Shaping a minibinder against a VOC family protein

How can a small helical protein grip a surface where greasy and charged groups lie side by side? This site on a VOC family protein from the Terrabacteria group mixes aromatic rings with histidines, acids and bases, spread over strands, loops and a helix. Covering a ring shields it from water, but covering a charge is costly unless a partner is supplied.

Target sequence: MTIVHGVVFDCADAAALAAFWKDALGWEYRTRRPEEGWVSLQPPGGPAAGFISFGAVPEGKVVKNRVHLDIRPSEGVAWEEERARLEALGATTLQHFEDAHDIMADPEGNEFCLLNPRWY

Starting binder sequence: QSPREELIDYIKRVKDFFLKNGAEDLAEEFLPKAIQALAEGTEEARKQAKQLGFEMIHAYVHKAYYNQ

A model of the two together, with the target as the first chain:
Amino acid sequence: MTIVHGVVFDCADAAALAAFWKDALGWEYRTRRPEEGWVSLQPPGGPAAGFISFGAVPEGKVVKNRVHLDIRPSEGVAWEEERARLEALGATTLQHFEDAHDIMADPEGNEFCLLNPRWY
Amino acid sequence: QSPREELIDYIKRVKDFFLKNGAEDLAEEFLPKAIQALAEGTEEARKQAKQLGFEMIHAYVHKAYYNQ
């Protein structure tokens, strides 16, 4: 059997992209080696897995990603409020589905979904 | 509001979403299963009906965005 240790984002600027996701998720730094192009985040409370890491690579993004995160507002946070907060952090709304989910991009153009609390 | 009443409201929201978006076949798939959960009346049946509603909406939105 295997365990998902985490997800790695290949990116242009590991420190900057990790800072966005750290603030978006309210997570902690796990490892910071920005001079080596590596930053890792962990959920609060010291879990053994479920990390998100950022590794600098020379290749740019050319096409839409075939993997994306689904994220959702914390309990009690309105969907519109969380969208605005993420945009203030540097995200972009790519498409708003009226009563469903938002398709957004992080500062390096990685697509993700912001789920609408009304459905879960 | 009771858990039964909350599920009734949820079922209406899912149905209305699919009808507004021209997905009548998805509404027709969801409704019988959700009504069965109301009849069963257990917490587990209610959770399963809400999970189904969420997954059907999520799949619909994913298809609408990535198959345009």

The 68-residue binder meets the target through its first and third helices, and each mutant is built on, and compared with, the running best. All structures and binding effects here are computed estimates that await experimental confirmation.

1. Problem: Is p.Ile57Thr predicted to impair binding? Solution: Yes, predicted binding is impaired. The binder's Ile57, in the third helix, rests against target Trp119, and the mutant cannot be placed reliably on the target. Threonine is smaller and carries a hydroxyl, so a plausible inference is that this spot beside the indole ring prefers a nonpolar group. The starting design remains the running best.

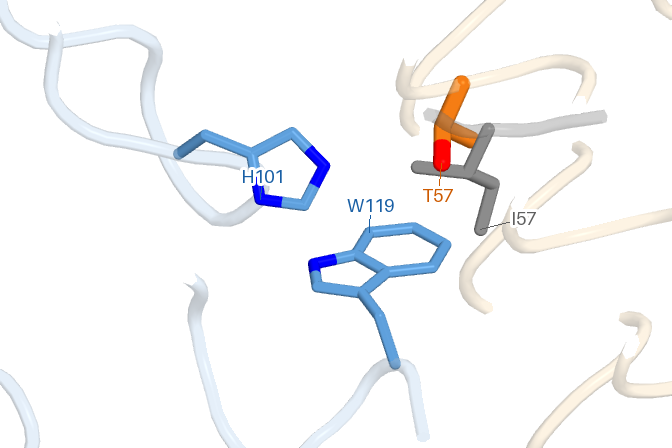
The p.Ile57Thr mutation near target His101 and Trp119, with the old side chain gray, the new one orange and target residues blue. Here and below, any dashes link polar atoms that lie close in one sampled model; some don't hold up in repeat predictions, and the text doesn't count them.

2. Problem: Do p.Tyr10Met and p.Val61Gly make a better binder in the model? Solution: No, a worse one. The binder's Tyr10, in the first helix, lies against target Trp119 and hydrogen-bonds to its backbone, while Val61, in the third, touches target Phe97. Methionine lacks tyrosine's hydroxyl, and glycine has no side chain to pack. Either could matter, but no dependable complex emerges. Neither is kept.

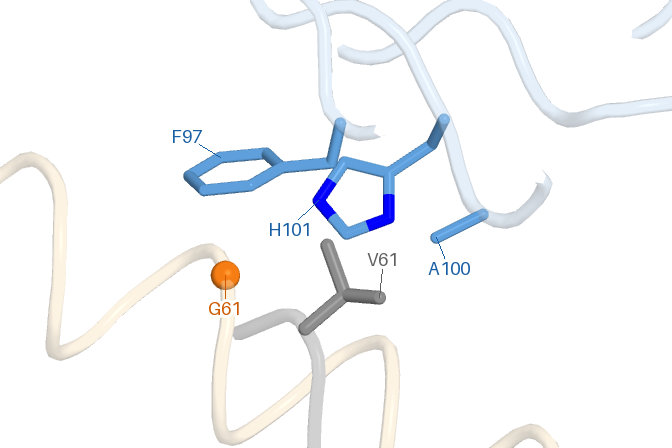
The p.Val61Gly mutation near target Phe97, Ala100 and His101.

3. Problem: Would p.His58Glu, p.Val61Glu and p.Tyr65Leu be expected to hurt how the binder sticks? Solution: Yes, they are predicted to hurt. Along the third helix, binder His58 hydrogen-bonds to target Asp70, Val61 meets target Phe97, and Tyr65 covers target Gln95, Phe97 and Ile103. The mutant's placement is uncertain. Glutamates facing an acid and a nonpolar ring may be poorly suited, and leucine offers less surface than tyrosine. The set is dropped.

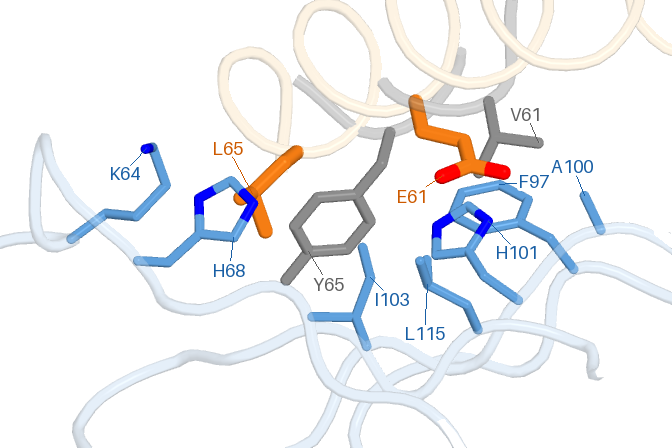
The p.Tyr65Leu and p.Val61Glu mutations, with target residues including Phe97, His101 and Ile103.

4. Problem: Say we engineer p.Phe17Trp into the binder. Gain, loss or no real change in predicted binding? Solution: No real change. Phe17, in the binder's first helix, contacts target Asp99, Ala100 and Trp119. Tryptophan keeps Ala100 and Trp119 and trades Asp99 for a hydrogen bond to the backbone of target Glu98. The exchange appears roughly even, and Phe17 stays.

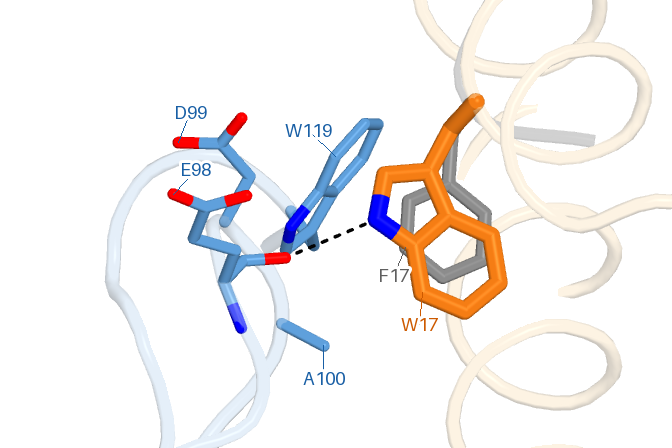
The p.Phe17Trp mutation beside target Glu98, Asp99, Ala100 and Trp119.

5. Problem: Do p.Tyr10Trp, p.Phe54Tyr and p.His58Gln impair modelled binding? Solution: Yes, they do. Binder Tyr10 and His58 supply hydrogen bonds to target Trp119 and Asp70, respectively, and Phe54, in the third helix, sits against target Leu115, Trp119 and Tyr120. The replacements look conservative, but each alters shape or hydrogen-bonding geometry. Without a trustworthy complex, the cause stays open. None is retained.

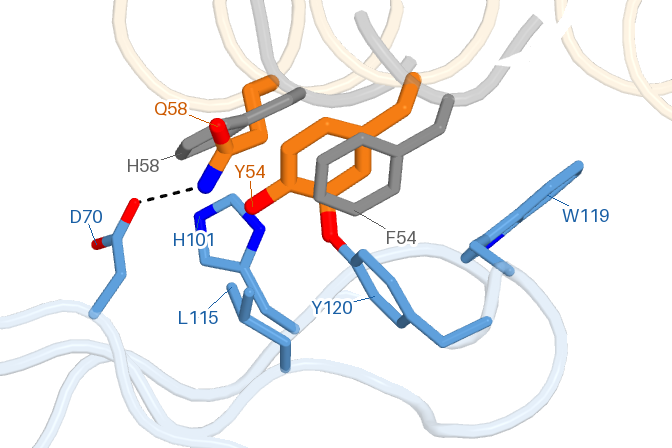
The p.Phe54Tyr and p.His58Gln mutations near target Asp70, His101, Leu115, Trp119 and Tyr120.

6. Problem: Are p.Ile57Val, p.Tyr60Trp and p.His62Met predicted to make this a better binder? Solution: Yes, they are. All lie in the binder's third helix. Val57 keeps the contact with target Trp119, staying nonpolar where threonine does not. Trp60 reaches target Phe97, whereas tyrosine has no steady partner, and Met62 settles against target His68, which histidine only grazes. Broader packing probably explains the gain, though no single mutation can be credited. This mutant becomes the running best.

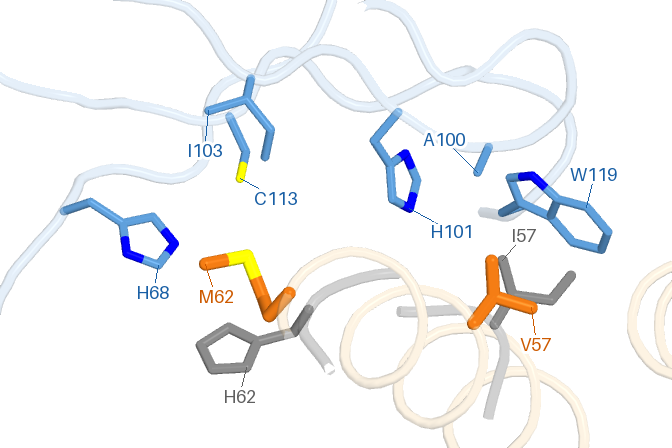
The p.Ile57Val and p.His62Met mutations, with target residues including His68, His101 and Trp119.

7. Problem: Would p.Tyr66Pro hurt how the binder sticks in the model? Solution: No, likely no real effect. The binder's Tyr66, at the end of the third helix, leans on target Lys64, and proline gives up that contact. Elsewhere, binder Arg13 gains packing and a hydrogen bond to the backbone of target Arg118. Proline usually disrupts helices but may be tolerated so near the chain's end. The running best is unchanged.

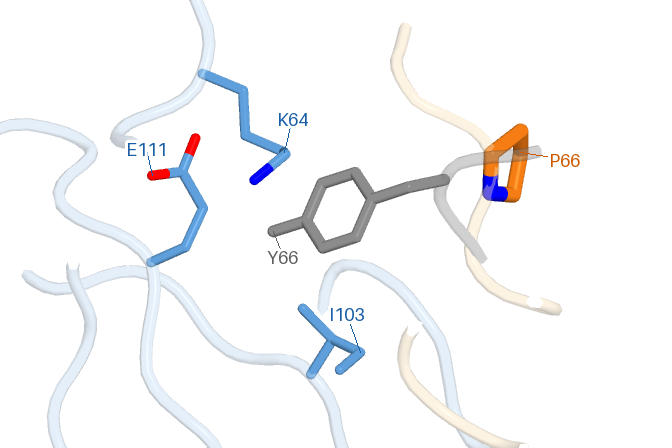
The p.Tyr66Pro mutation near target Lys64, Ile103 and Glu111.

8. Problem: Say we introduce p.Arg13Phe. Is the prediction a gain, a loss or no real change? Solution: A large gain. The binder's Arg13, in the first helix, touches target Trp119 but holds its positive charge close to target Arg118. Phenylalanine packs against target Asp99, Arg118 and Trp119, and binder Val57 now also reaches target Ala100 and His101. The benefit likely comes from replacing repulsion with a neutral ring that can lie against arginine. Phe13 joins the running best.

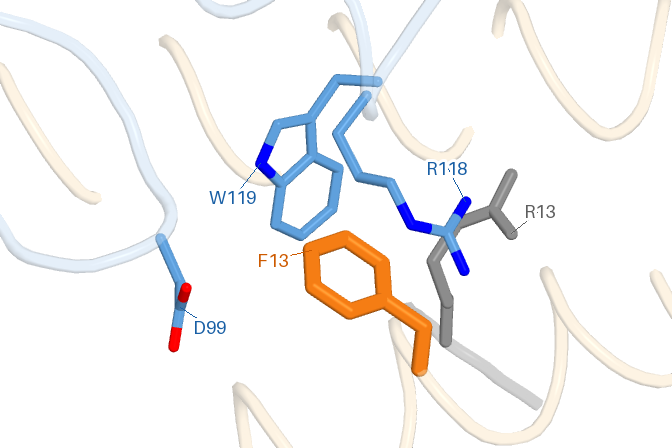
The p.Arg13Phe mutation beside target Asp99, Arg118 and Trp119.

9. Problem: Are p.Asp9Gly and p.Ala64Ser predicted to impair binding? Solution: Yes, severely. Binder Asp9, in the first helix, only brushes target Arg118, and glycine has no steady contact. In the third helix, Ser64 touches target Phe97 as alanine does, while binder Val57 loses target His101. These small shifts hardly explain so large a drop. Glycine may loosen the helix, or a hydroxyl may suit Phe97 poorly. Both mutations are discarded.

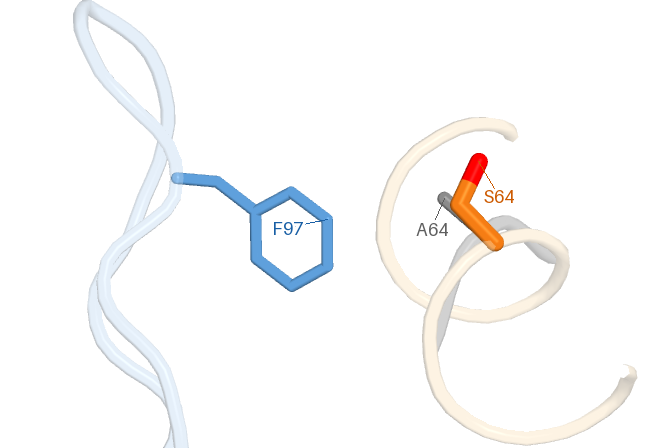
The p.Ala64Ser mutation beside target Phe97.

10. Problem: Do p.Phe13Lys, p.Lys50Leu and p.Phe54Arg make a better binder in the model? Solution: No, a worse one. Binder Lys13 hydrogen-bonds to the backbone of target Arg118 but restores a positive charge beside it. Leu50, in the third helix, loses lysine's faint contact with target Trp119 and Tyr120. Arg54 gives up target His101 and Leu115, touches Tyr120 and bonds to the Trp119 backbone, while binder Tyr10 loses its own bond there. The new polar contacts apparently cannot repay the lost packing and added charge. The running best stands.

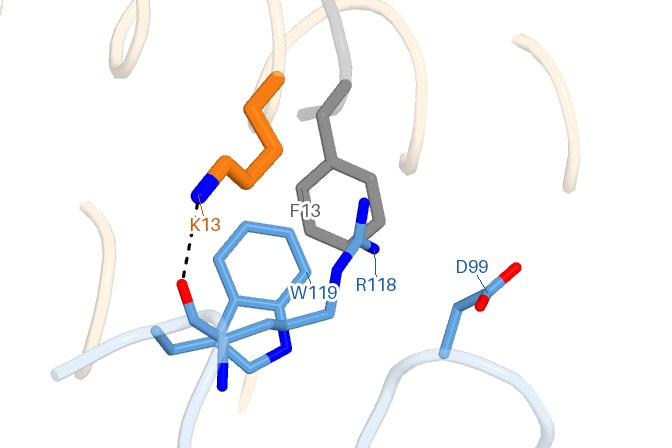
The p.Phe13Lys mutation near target Asp99, Arg118 and Trp119.

11. Problem: Would p.Met62Leu be expected to hurt how the binder sticks? Solution: Yes, it is predicted to hurt a great deal. Leucine still touches target His68, and binder Phe54 and Tyr65 even pick up target Tyr120 and Leu94, respectively. However, binder Tyr10 loses its hydrogen bond to target Trp119, and Phe17 loses target Asp99 and Trp119. Branched leucine may fit less easily than flexible methionine, shifting the binder and loosening its first helix's grip. Met62 stays.

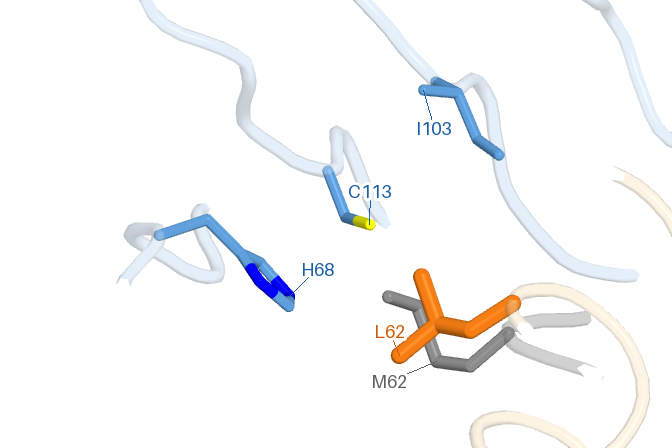
The p.Met62Leu mutation near target His68, Ile103 and Cys113.

12. Problem: Say we engineer p.Lys20Arg into the binder. Gain, loss or no real change in predicted binding? Solution: No real change. Lysine and arginine at this first-helix position both form a salt bridge with target Asp99. Either positive group seems to serve, and Lys20 is retained.

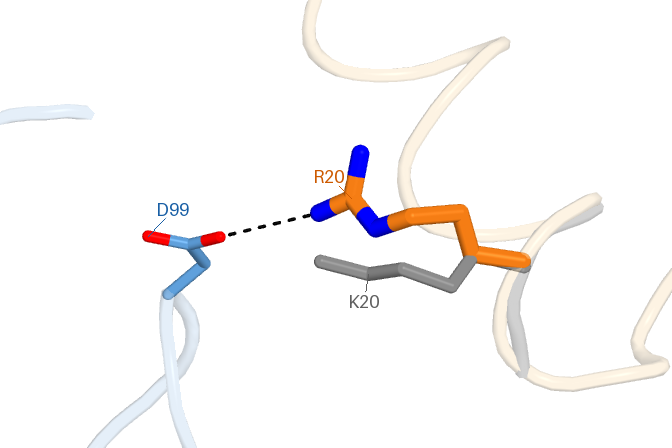
The p.Lys20Arg mutation beside target Asp99.

13. Problem: Do p.Val14Ala and p.Phe54Leu impair modelled binding? Solution: No, they improve it. Binder Ala14, in the first helix, keeps valine's contact with target Trp119, while Leu54 leaves target His101, Leu115 and Trp119 for Tyr120. Binder Phe18 now reaches Trp119, Trp60 reaches target Ala100, and the backbone of binder Asp9 hydrogen-bonds to target Arg118. Together, the smaller side chains may let the helices seat more closely. Both enter the running best.

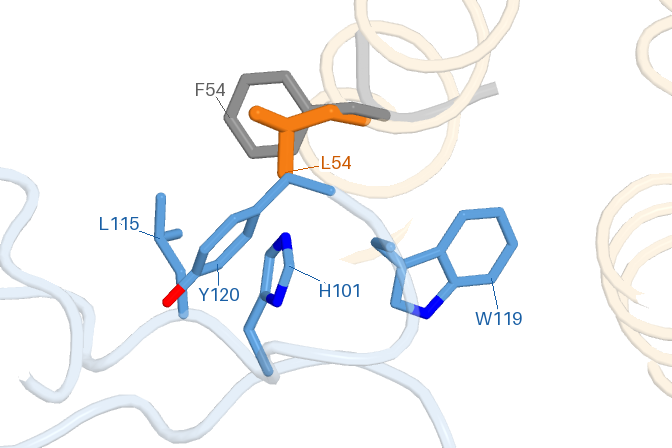
The p.Phe54Leu mutation near target His101, Leu115, Trp119 and Tyr120.

14. Problem: Are p.Leu54Ile and p.Tyr65Arg predicted to make this a better binder? Solution: No, a much worse one. Binder Ile54 adds target Trp119 to its Tyr120 contact, while Arg65 keeps target Phe97 and Ile103 but loses Gln95. Binder His58 switches its hydrogen bond from target Asp70 to His101, and Val61 loses target Ile103. Losing the Asp70 pairing and putting a charge on a nonpolar patch are both plausible costs. Neither mutation is kept.

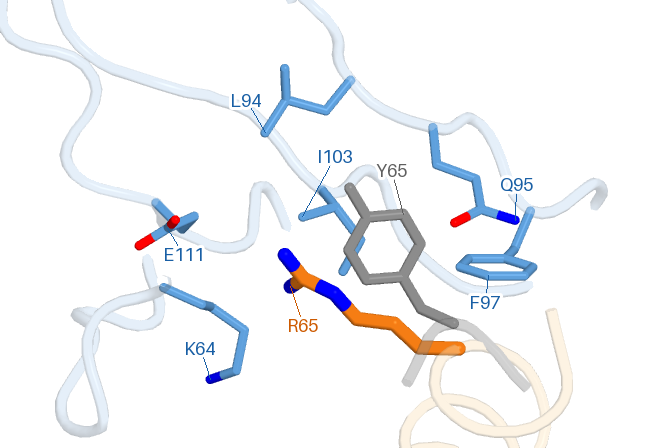
The p.Tyr65Arg mutation, with target residues including Gln95, Phe97 and Ile103.

15. Problem: Would p.Phe17Leu, p.Phe18Ile and p.Val57Ile hurt how the binder sticks in the model? Solution: Yes, the predicted loss is large. Binder Phe17, Phe18 and Val57 all touch target Trp119, and the mutant has no reliable bound arrangement. Removing the rings may dismantle the pocket around that indole. Isoleucine at 57 is accommodated in the starting design, though it could crowd this altered interface. All are set aside.

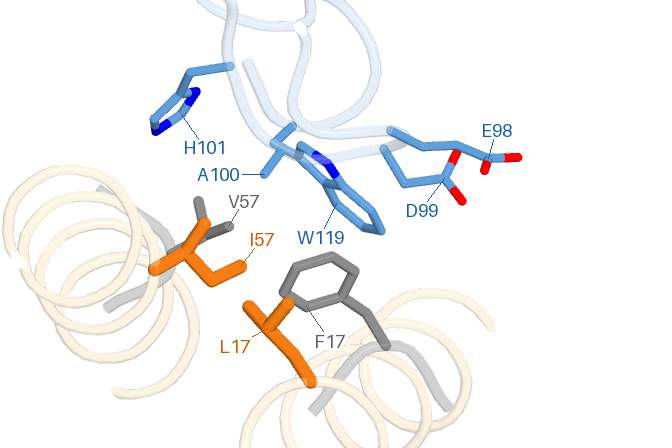
The p.Val57Ile and p.Phe17Leu mutations, with target residues including Asp99, Ala100, His101 and Trp119.

16. Problem: Say we introduce p.Ile35Arg and p.Ala59Gly. Is the prediction a gain, a loss or no real change? Solution: No real change. Binder positions 35, in the second helix, and 59, in the third, make no steady target contact before or after, which probably explains the tolerance. The running best is unchanged.

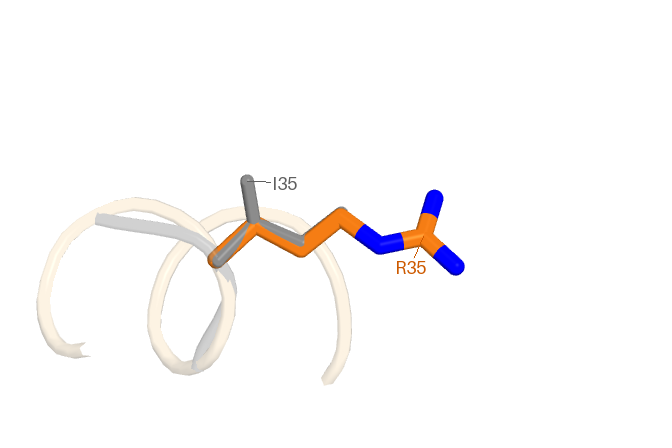
The p.Ile35Arg mutation, with no target residue close enough to be drawn.

The overall best is mutant 13, which carries p.Arg13Phe, p.Val14Ala, p.Phe54Leu, p.Ile57Val, p.Tyr60Trp and p.His62Met. It is predicted to bind far better than the starting design, with a confidently modelled interface.

Final binder sequence: QSPREELIDYIKFAKDFFLKNGAEDLAEEFLPKAIQALAEGTEEARKQAKQLGLEMVHAWVMKAYYNQ

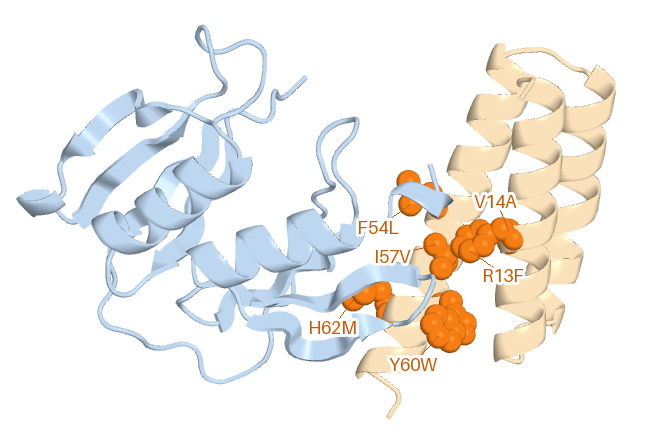
The whole final complex, with the target pale blue, the binder pale orange and the side chains that differ from the start as orange spheres.

So what does this target want? The predictions favor enclosing target Trp119 with aromatic residues at binder positions 10, 13, 17 and 18 and small nonpolar ones at 14 and 57, with Tyr10 also bonding to its backbone. They favor binder Leu54 against target Tyr120, and binder Trp60, Val61, Ala64 and Tyr65 around target Phe97. Binder His58 provides a polar link to target Asp70, and flexible Met62 suits target His68. The clearest single-mutation evidence supports phenylalanine over arginine at 13, methionine over leucine at 62, and a nonpolar residue at 57.

The predictions disfavor positive charge beside target Arg118 and threonine at binder position 57. Less certainly, because these changes come in combination, they also disfavor polar or charged replacements facing target Phe97, glycine at binder positions 9 or 61, and loss of the binder's rings around target Trp119. Binder positions 20, 35, 59 and 66 tolerate the substitutions tried, but show no predicted gain.